Side-chain swaps in a minibinder against a DUF3795 domain-containing protein

Target, a DUF3795 domain-containing protein: MNVTIALKAKIMSIKEIGCCGAYCKTCKPFNTGTCKGCKLGYDTGERDLSKARCKIKVCCIGRGYDSCADCSEIEICSVINEFYDKNGYKYGKYRQAIEFIRENGYEEFLKIADNWTNAYGKYK

Starting binder, 66 residues: GAEEGEALINELVGRYEDKMPEEIREEVDNYEIILESAEYPQQRRLISEILSVIFSFLRKNPELLQ

Predicted complex (target, then binder):
Amino acid sequence: MNVTIALKAKIMSIKEIGCCGAYCKTCKPFNTGTCKGCKLGYDTGERDLSKARCKIKVCCIGRGYDSCADCSEIEICSVINEFYDKNGYKYGKYRQAIEFIRENGYEEFLKIADNWTNAYGKYK
Amino acid sequence: GAEEGEALINELVGRYEDKMPEEIREEVDNYEIILESAEYPQQRRLISEILSVIFSFLRKNPELLQ
């Protein structure tokens, strides 16, 4: 794989990380075609951000971030923290993903998350 | 409306997720993923599907309603 192809593949893998920390590449709804993914299609005009229901992706994409891990205000952000405070196993896993990316970077996250069988998984 | 349906889902998940078999919990999770990424106007159908899964589980396990 030449350098240009490798860089493009890395950029595409980052686009498969949801703004909130869900990992679309291993997400079952994404892989079965019942979900279009968090960020995919907005940069090409295939999807219209004005029709998005998710306030997290609207803010994140609008600021040009790859995820909320890039946001310096994440600790005081009511939108993302109310989302993480919802009842359900997966919301804590999404917060854990963003915390991991903030501490270790996107490349280390992808090494772990590529082995998952859904939008979230374990960090051993 | 849609907001009330989403709030009910969240309440039911909070009360019952730990009692669901993994298959049911994953089905609810997957529908919630789809709902959270959905564009208008698909949300009403998805809310109904999620509630149907949860209520079907509760009907089969009535002791949880006590």

The site was rich in positive charge, with target Lys28, Arg47, Lys51, Arg53, Lys86 and Lys90 set among less polar groups such as Pro29, Phe83 and Tyr91. The binder's first helix ran past target residues Asn87 to Tyr89, while its second helix and the following loop covered most of the remaining site. All structures and outcomes here were predicted by computer, and none was measured.

The first variant, E36D, was computed to be favorable and became the running best. In the binder's second helix, Glu36 had formed salt bridges with target Lys86 and Lys90 and lain against Phe83 and Tyr91. The shorter Asp kept the Lys86 bridge and a hydrogen bond to Tyr91 but no longer reached Lys90. A compact acid may simply have fitted this spot better.

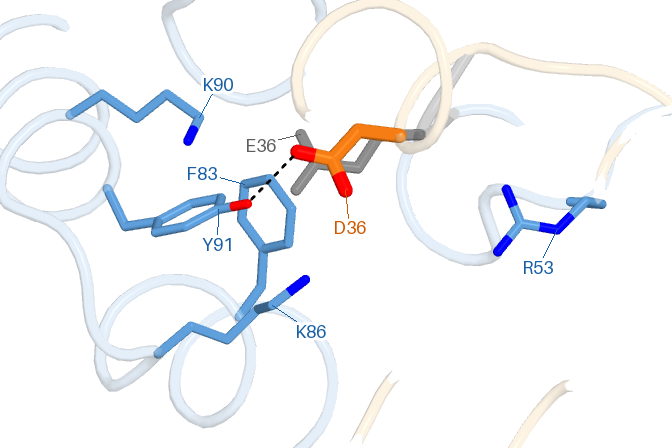
E36D near target Phe83, Lys86, Lys90 and Tyr91, with the old side chain gray, the new one orange and target residues blue. Each close-up shows one of several predicted models, with close polar atoms joined by dashes; the discussion ignores those that don't recur across predictions.

With I34L, predicted affinity decreased. Like Ile, Leu in this second-helix position touched target Pro29 and Thr34, and it also reached Cys35. However, binder Glu39 lost its bonds to target Tyr42 and Arg47, suggesting that the differently branched side chain disturbed the neighboring loop.

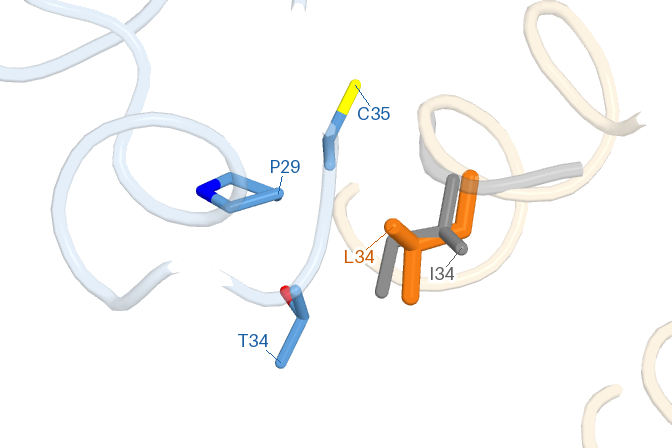
I34L beside target Pro29, Thr34 and Cys35.

E39D+Q43E was predicted to be advantageous, and both swaps were carried forward. Asp39 in the binder's loop preserved the hydrogen bond to target Tyr42 and the salt bridge with Arg47, while Glu43 in the third helix lay against Arg53 as Gln had. The backbone of binder Ser37 gained hydrogen bonds to target Arg47 and Lys57. A closer-fitting loop or added negative charge could have helped, but neither swap could be credited alone.

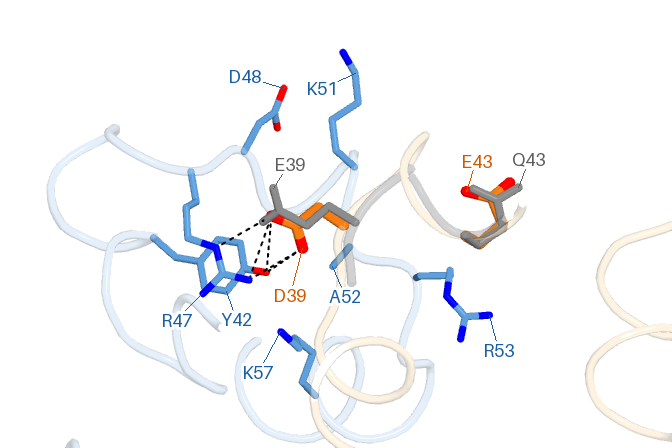
E39D+Q43E with target Tyr42, Arg47, Lys51, Arg53 and Lys57.

S37N+D39E was computed to be unfavorable. Asn37, at the end of the binder's second helix, touched target Cys35 and still bonded to Lys57, but lacked the hydrogen bonds Ser had made to Gly37 and Arg47. Glu39 retained the salt bridge with target Arg47 and lost the bond to Tyr42. Either larger side chain may have strained this polar network.

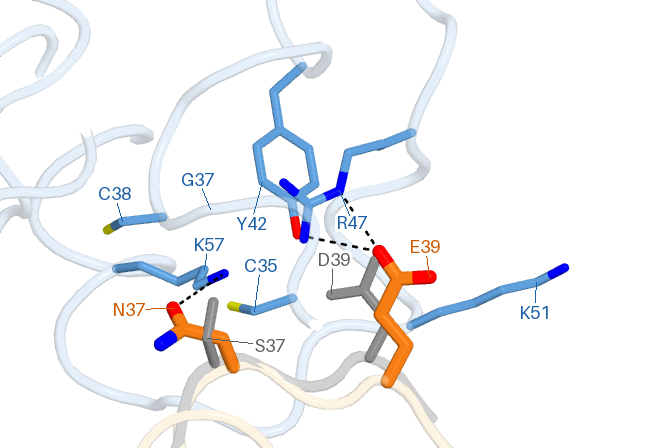
S37N+D39E with target Cys35, Gly37, Tyr42, Arg47 and Lys57.

Predicted affinity decreased for E6Q+E17N, which removed acids from the binder's first helix. Gln6 made a hydrogen bond to target Arg53 in place of a salt bridge, and Asn17, like Glu, only grazed Gly88 and Tyr89. The weaker pairing with Arg53 was a plausible cause, although it was not isolated.

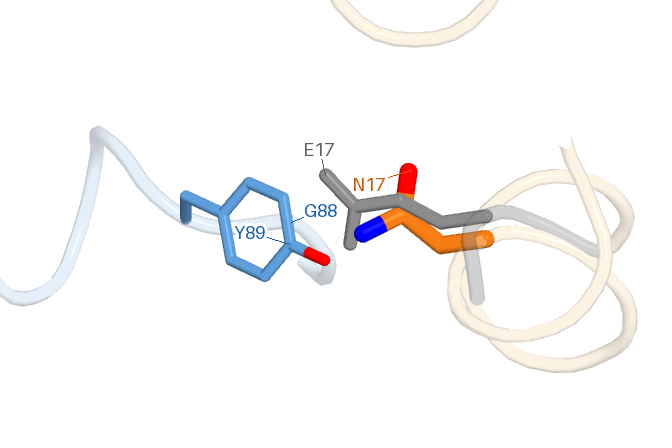
E17N near target Gly88 and Tyr89.

E26L was predicted to be damaging. Glu26, in the binder's second helix, had formed a salt bridge with target Lys28, whereas Leu merely brushed Tyr120. The swap apparently gave up a charge pair without finding a hydrophobic surface in return.

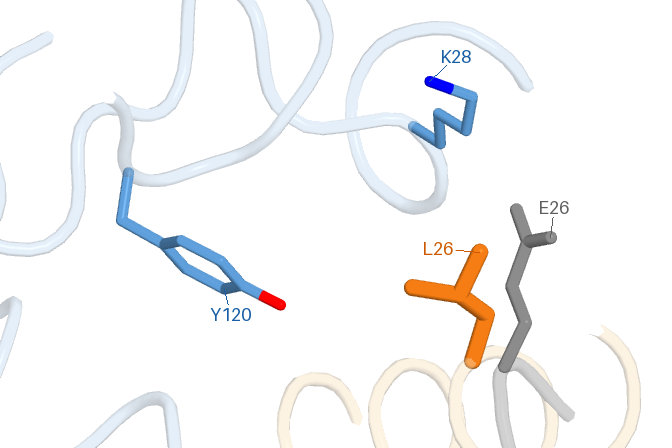
E26L with target Lys28 and Tyr120.

For E6K+D29Y, predicted affinity decreased sharply. Binder Lys6 lost the salt bridge with target Arg53 and found no lasting partner. In the second helix, Tyr29 lay against target Tyr89, Lys90 and Tyr120, but gave up Asp's salt bridge with Lys90 and hydrogen bond to Tyr120. The combined loss of negative charge probably suited this basic surface poorly, even though other binder acids formed new salt bridges.

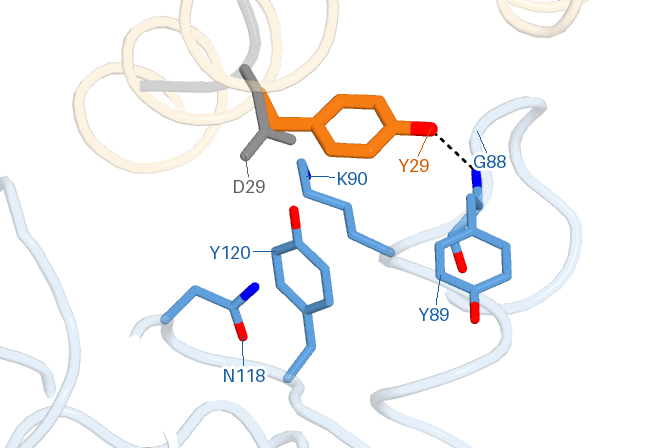
D29Y among target Tyr89, Lys90 and Tyr120.

E17G+D36E was computed to be unfavorable. Binder Gly17 lost a faint contact with target Gly88 and Tyr89, while Glu36 regained its salt bridge with Lys90. The result agreed with the earlier preference for Asp36, although Gly could also have destabilized the first helix.

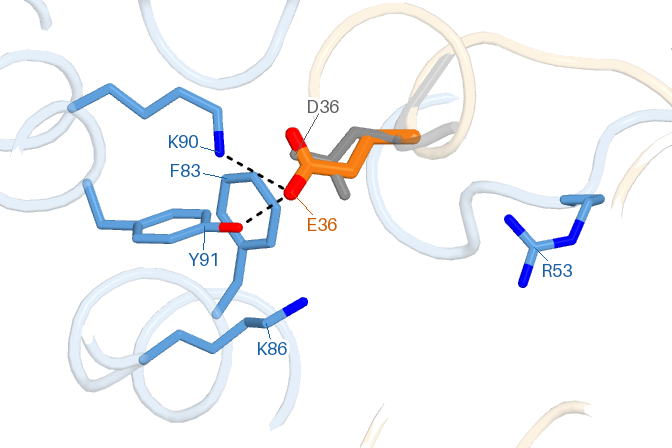
D36E with target Phe83, Lys86, Lys90 and Tyr91.

With E11Y+I33M, predicted affinity again decreased. Binder position 11 had little contact with target Asn87 as either Glu or Tyr. In the second helix, Met33 kept Ile's contacts with target Pro29 and Lys90 but left Cys27 for Ala119 and Tyr120, and binder Asp36 no longer rested against target Phe83 and Tyr91. The flexible Met may have seated the helix less well, though the loss of Glu11 could also have mattered.

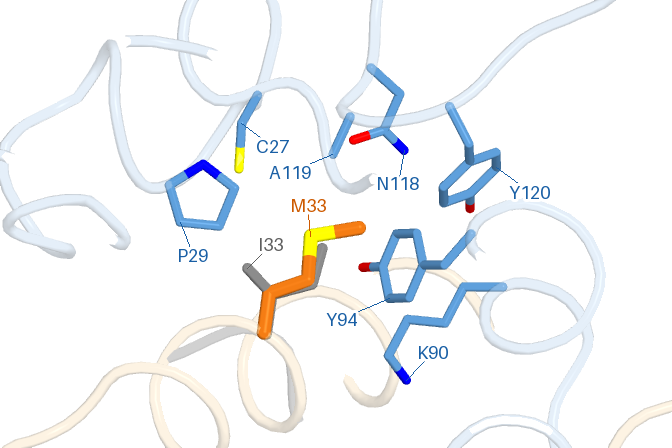
I33M with target Cys27, Pro29, Lys90, Ala119 and Tyr120.

N10G was predicted to be damaging. From the binder's first helix, Asn10 had lain against target Lys86 and Asn87 and hydrogen-bonded to the Asn87 backbone. Gly retained only the bond made by its own backbone. The Asn side chain therefore seemed useful, both as a polar anchor and because Gly forms helices poorly.

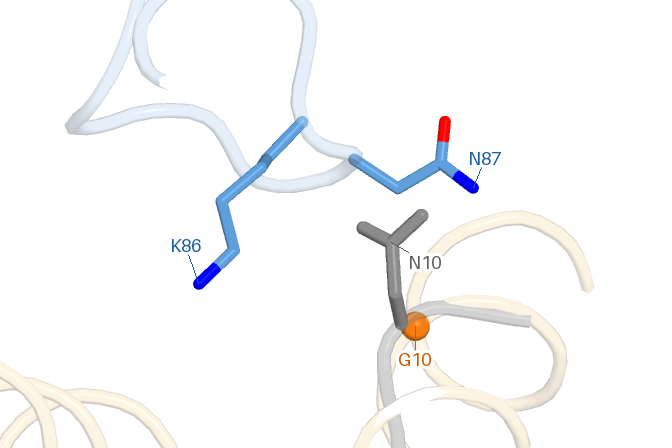
N10G beside target Lys86 and Asn87.

D36E+D39Y was computed to be strongly unfavorable. Binder Glu36 paired with target Lys90 instead of Lys86. Tyr39 lost the bonds to target Tyr42 and Arg47 and only skimmed the nearby basic residues, while the backbone of binder Ser37 also released Arg47. Disruption of the loop seemed likely, but this variant could not separate the two swaps.

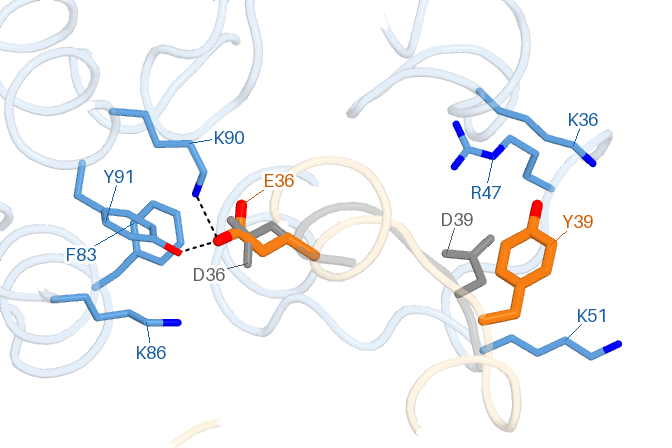
D36E+D39Y with target Arg47, Lys51, Lys86, Lys90 and Tyr91.

V13L+L35V brought a large decrease in predicted affinity. Leu13 in the binder's first helix touched target Asn87 as Val had. Val35 in the second helix still touched target Arg53 but lost its backbone hydrogen bond to it, and binder Asp29 lost its salt bridge with target Lys90. Extra bulk at position 13 or the poorer helix-forming tendency of Val could have shifted the fit.

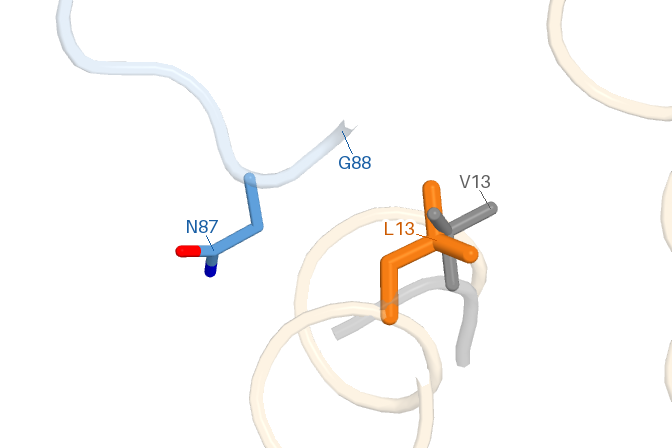
V13L near target Asn87 and Gly88.

G14Q was predicted to be highly damaging. Gly14, in the binder's first helix, had scarcely met target Asn87, whereas Gln lay against it and formed a hydrogen bond. Binder Asn10 lost contact with target Lys86, but these changes did not explain so large an effect. Possibly the helix needed the clearance that Gly provided.

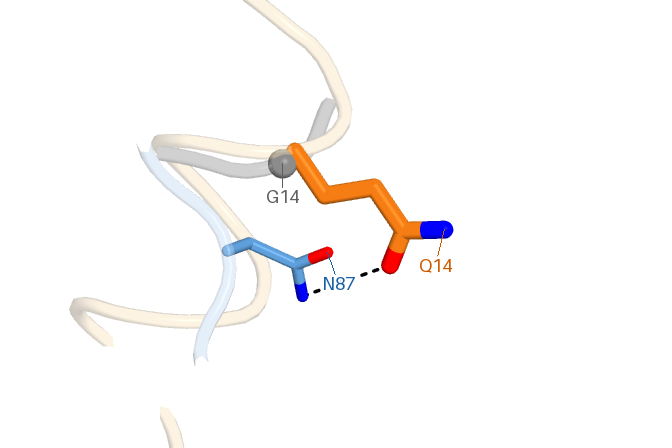
G14Q beside target Asn87.

D39Y alone was computed to be strongly unfavorable. The ring rested against target Lys51 and Ala52 but replaced neither the salt bridge with Arg47 nor the hydrogen bond to Tyr42. The backbone of binder Ser37 also lost its bonds to target Arg47 and Lys57. This swap was thus sufficient for a large predicted penalty, probably because a bulky, neutral group disrupted a charged network.

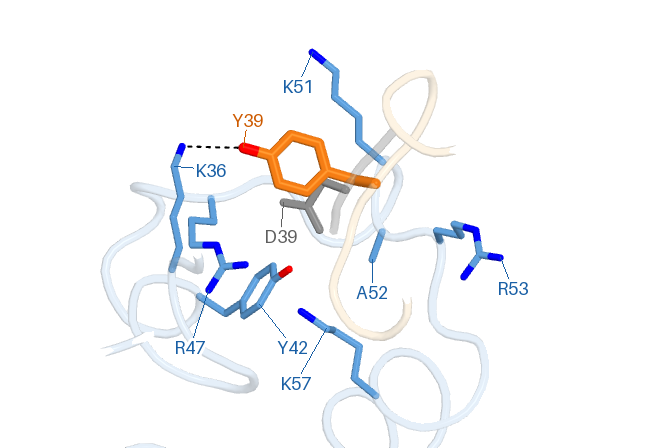
D39Y with target Tyr42, Arg47, Lys51, Ala52 and Lys57.

E17Y was predicted to be tolerated, with essentially no change, and was not adopted. Tyr lay more fully against target Gly88 and Tyr89 than Glu had. Added contact from this part of the binder's first helix appeared to offer little net benefit.

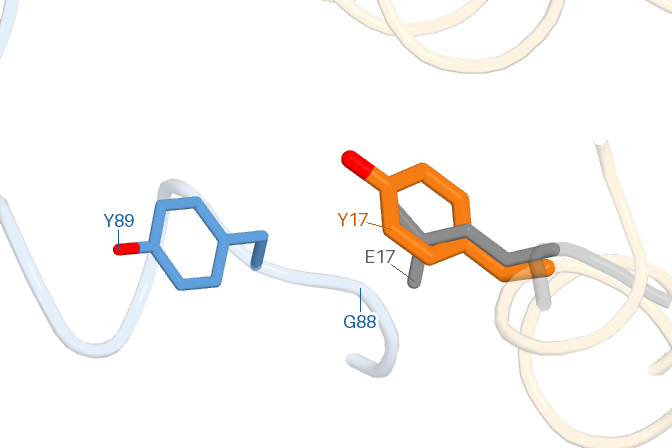
E17Y near target Gly88 and Tyr89.

With N30F+P41G, predicted affinity increased, and the variant became the running best. In the binder's second helix, Asn30 had touched only target Pro29, whereas Phe also covered Lys28. Neither Pro nor Gly at loop position 41 held a target contact, but binder Ala38 gained a backbone hydrogen bond to target Arg53. Binder Glu26 lost its salt bridge with target Lys28. An aromatic ring suits proline and the hydrocarbon stem of lysine, and Gly may have relaxed the loop, so either swap could have contributed.

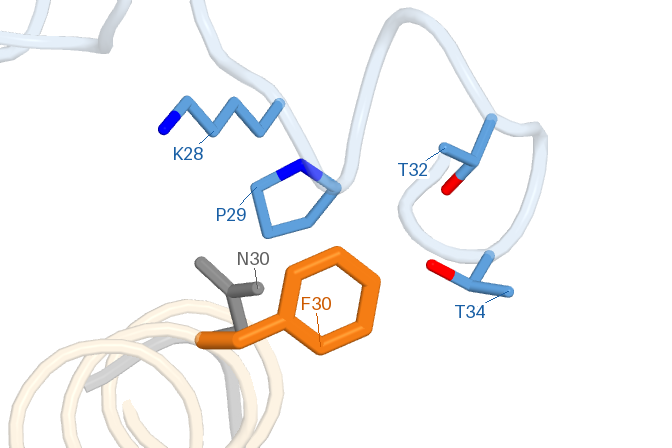
N30F with target Lys28, Pro29, Thr32 and Thr34.

That variant was the best overall and carried N30F+E36D+E39D+P41G+Q43E. Its predicted affinity was much higher than that of the starting binder, and its interface was modelled with confidence.

Final binder: GAEEGEALINELVGRYEDKMPEEIREEVDFYEIILDSADYGQERRLISEILSVIFSFLRKNPELLQ

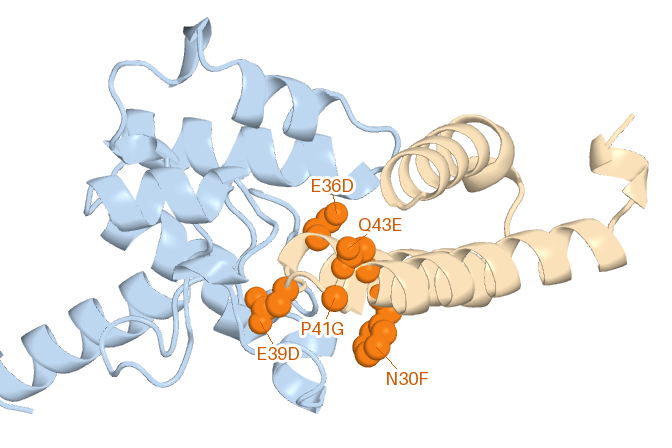
The final complex, with the target pale blue, the binder pale orange and side chains that differ from the start shown as orange spheres.

The predictions favored a binder that met this basic site with well-placed acids. Asp was preferred at binder position 36, beside target Lys86 and Tyr91, and at position 39, although the final model showed Asp39 only against Lys51, without its earlier bonds to Tyr42 and Arg47. Binder Glu6 paired with target Arg53, and Asp29 and Glu32 with Lys90. Glu was also preferred to Leu at position 26. Around target Pro29, the favored design placed hydrophobic Phe30, Ile33 and Ile34. Facing target Asn87, the first helix did best with Asn10, Val13 and Gly14, while position 17 accepted either Glu or Tyr. Ser37, Gly41 and Glu43 completed the favored loop region, though their support came only from paired swaps.

The clearest changes to avoid, according to the predictions, were Tyr at binder position 39 and Gln at 14, followed by Gly at 10, Leu at 26 and Leu at 34. Variants that removed acids facing Arg53 or Lys90 of the target also fared poorly, and added contact alone was no reliable guide to higher predicted affinity.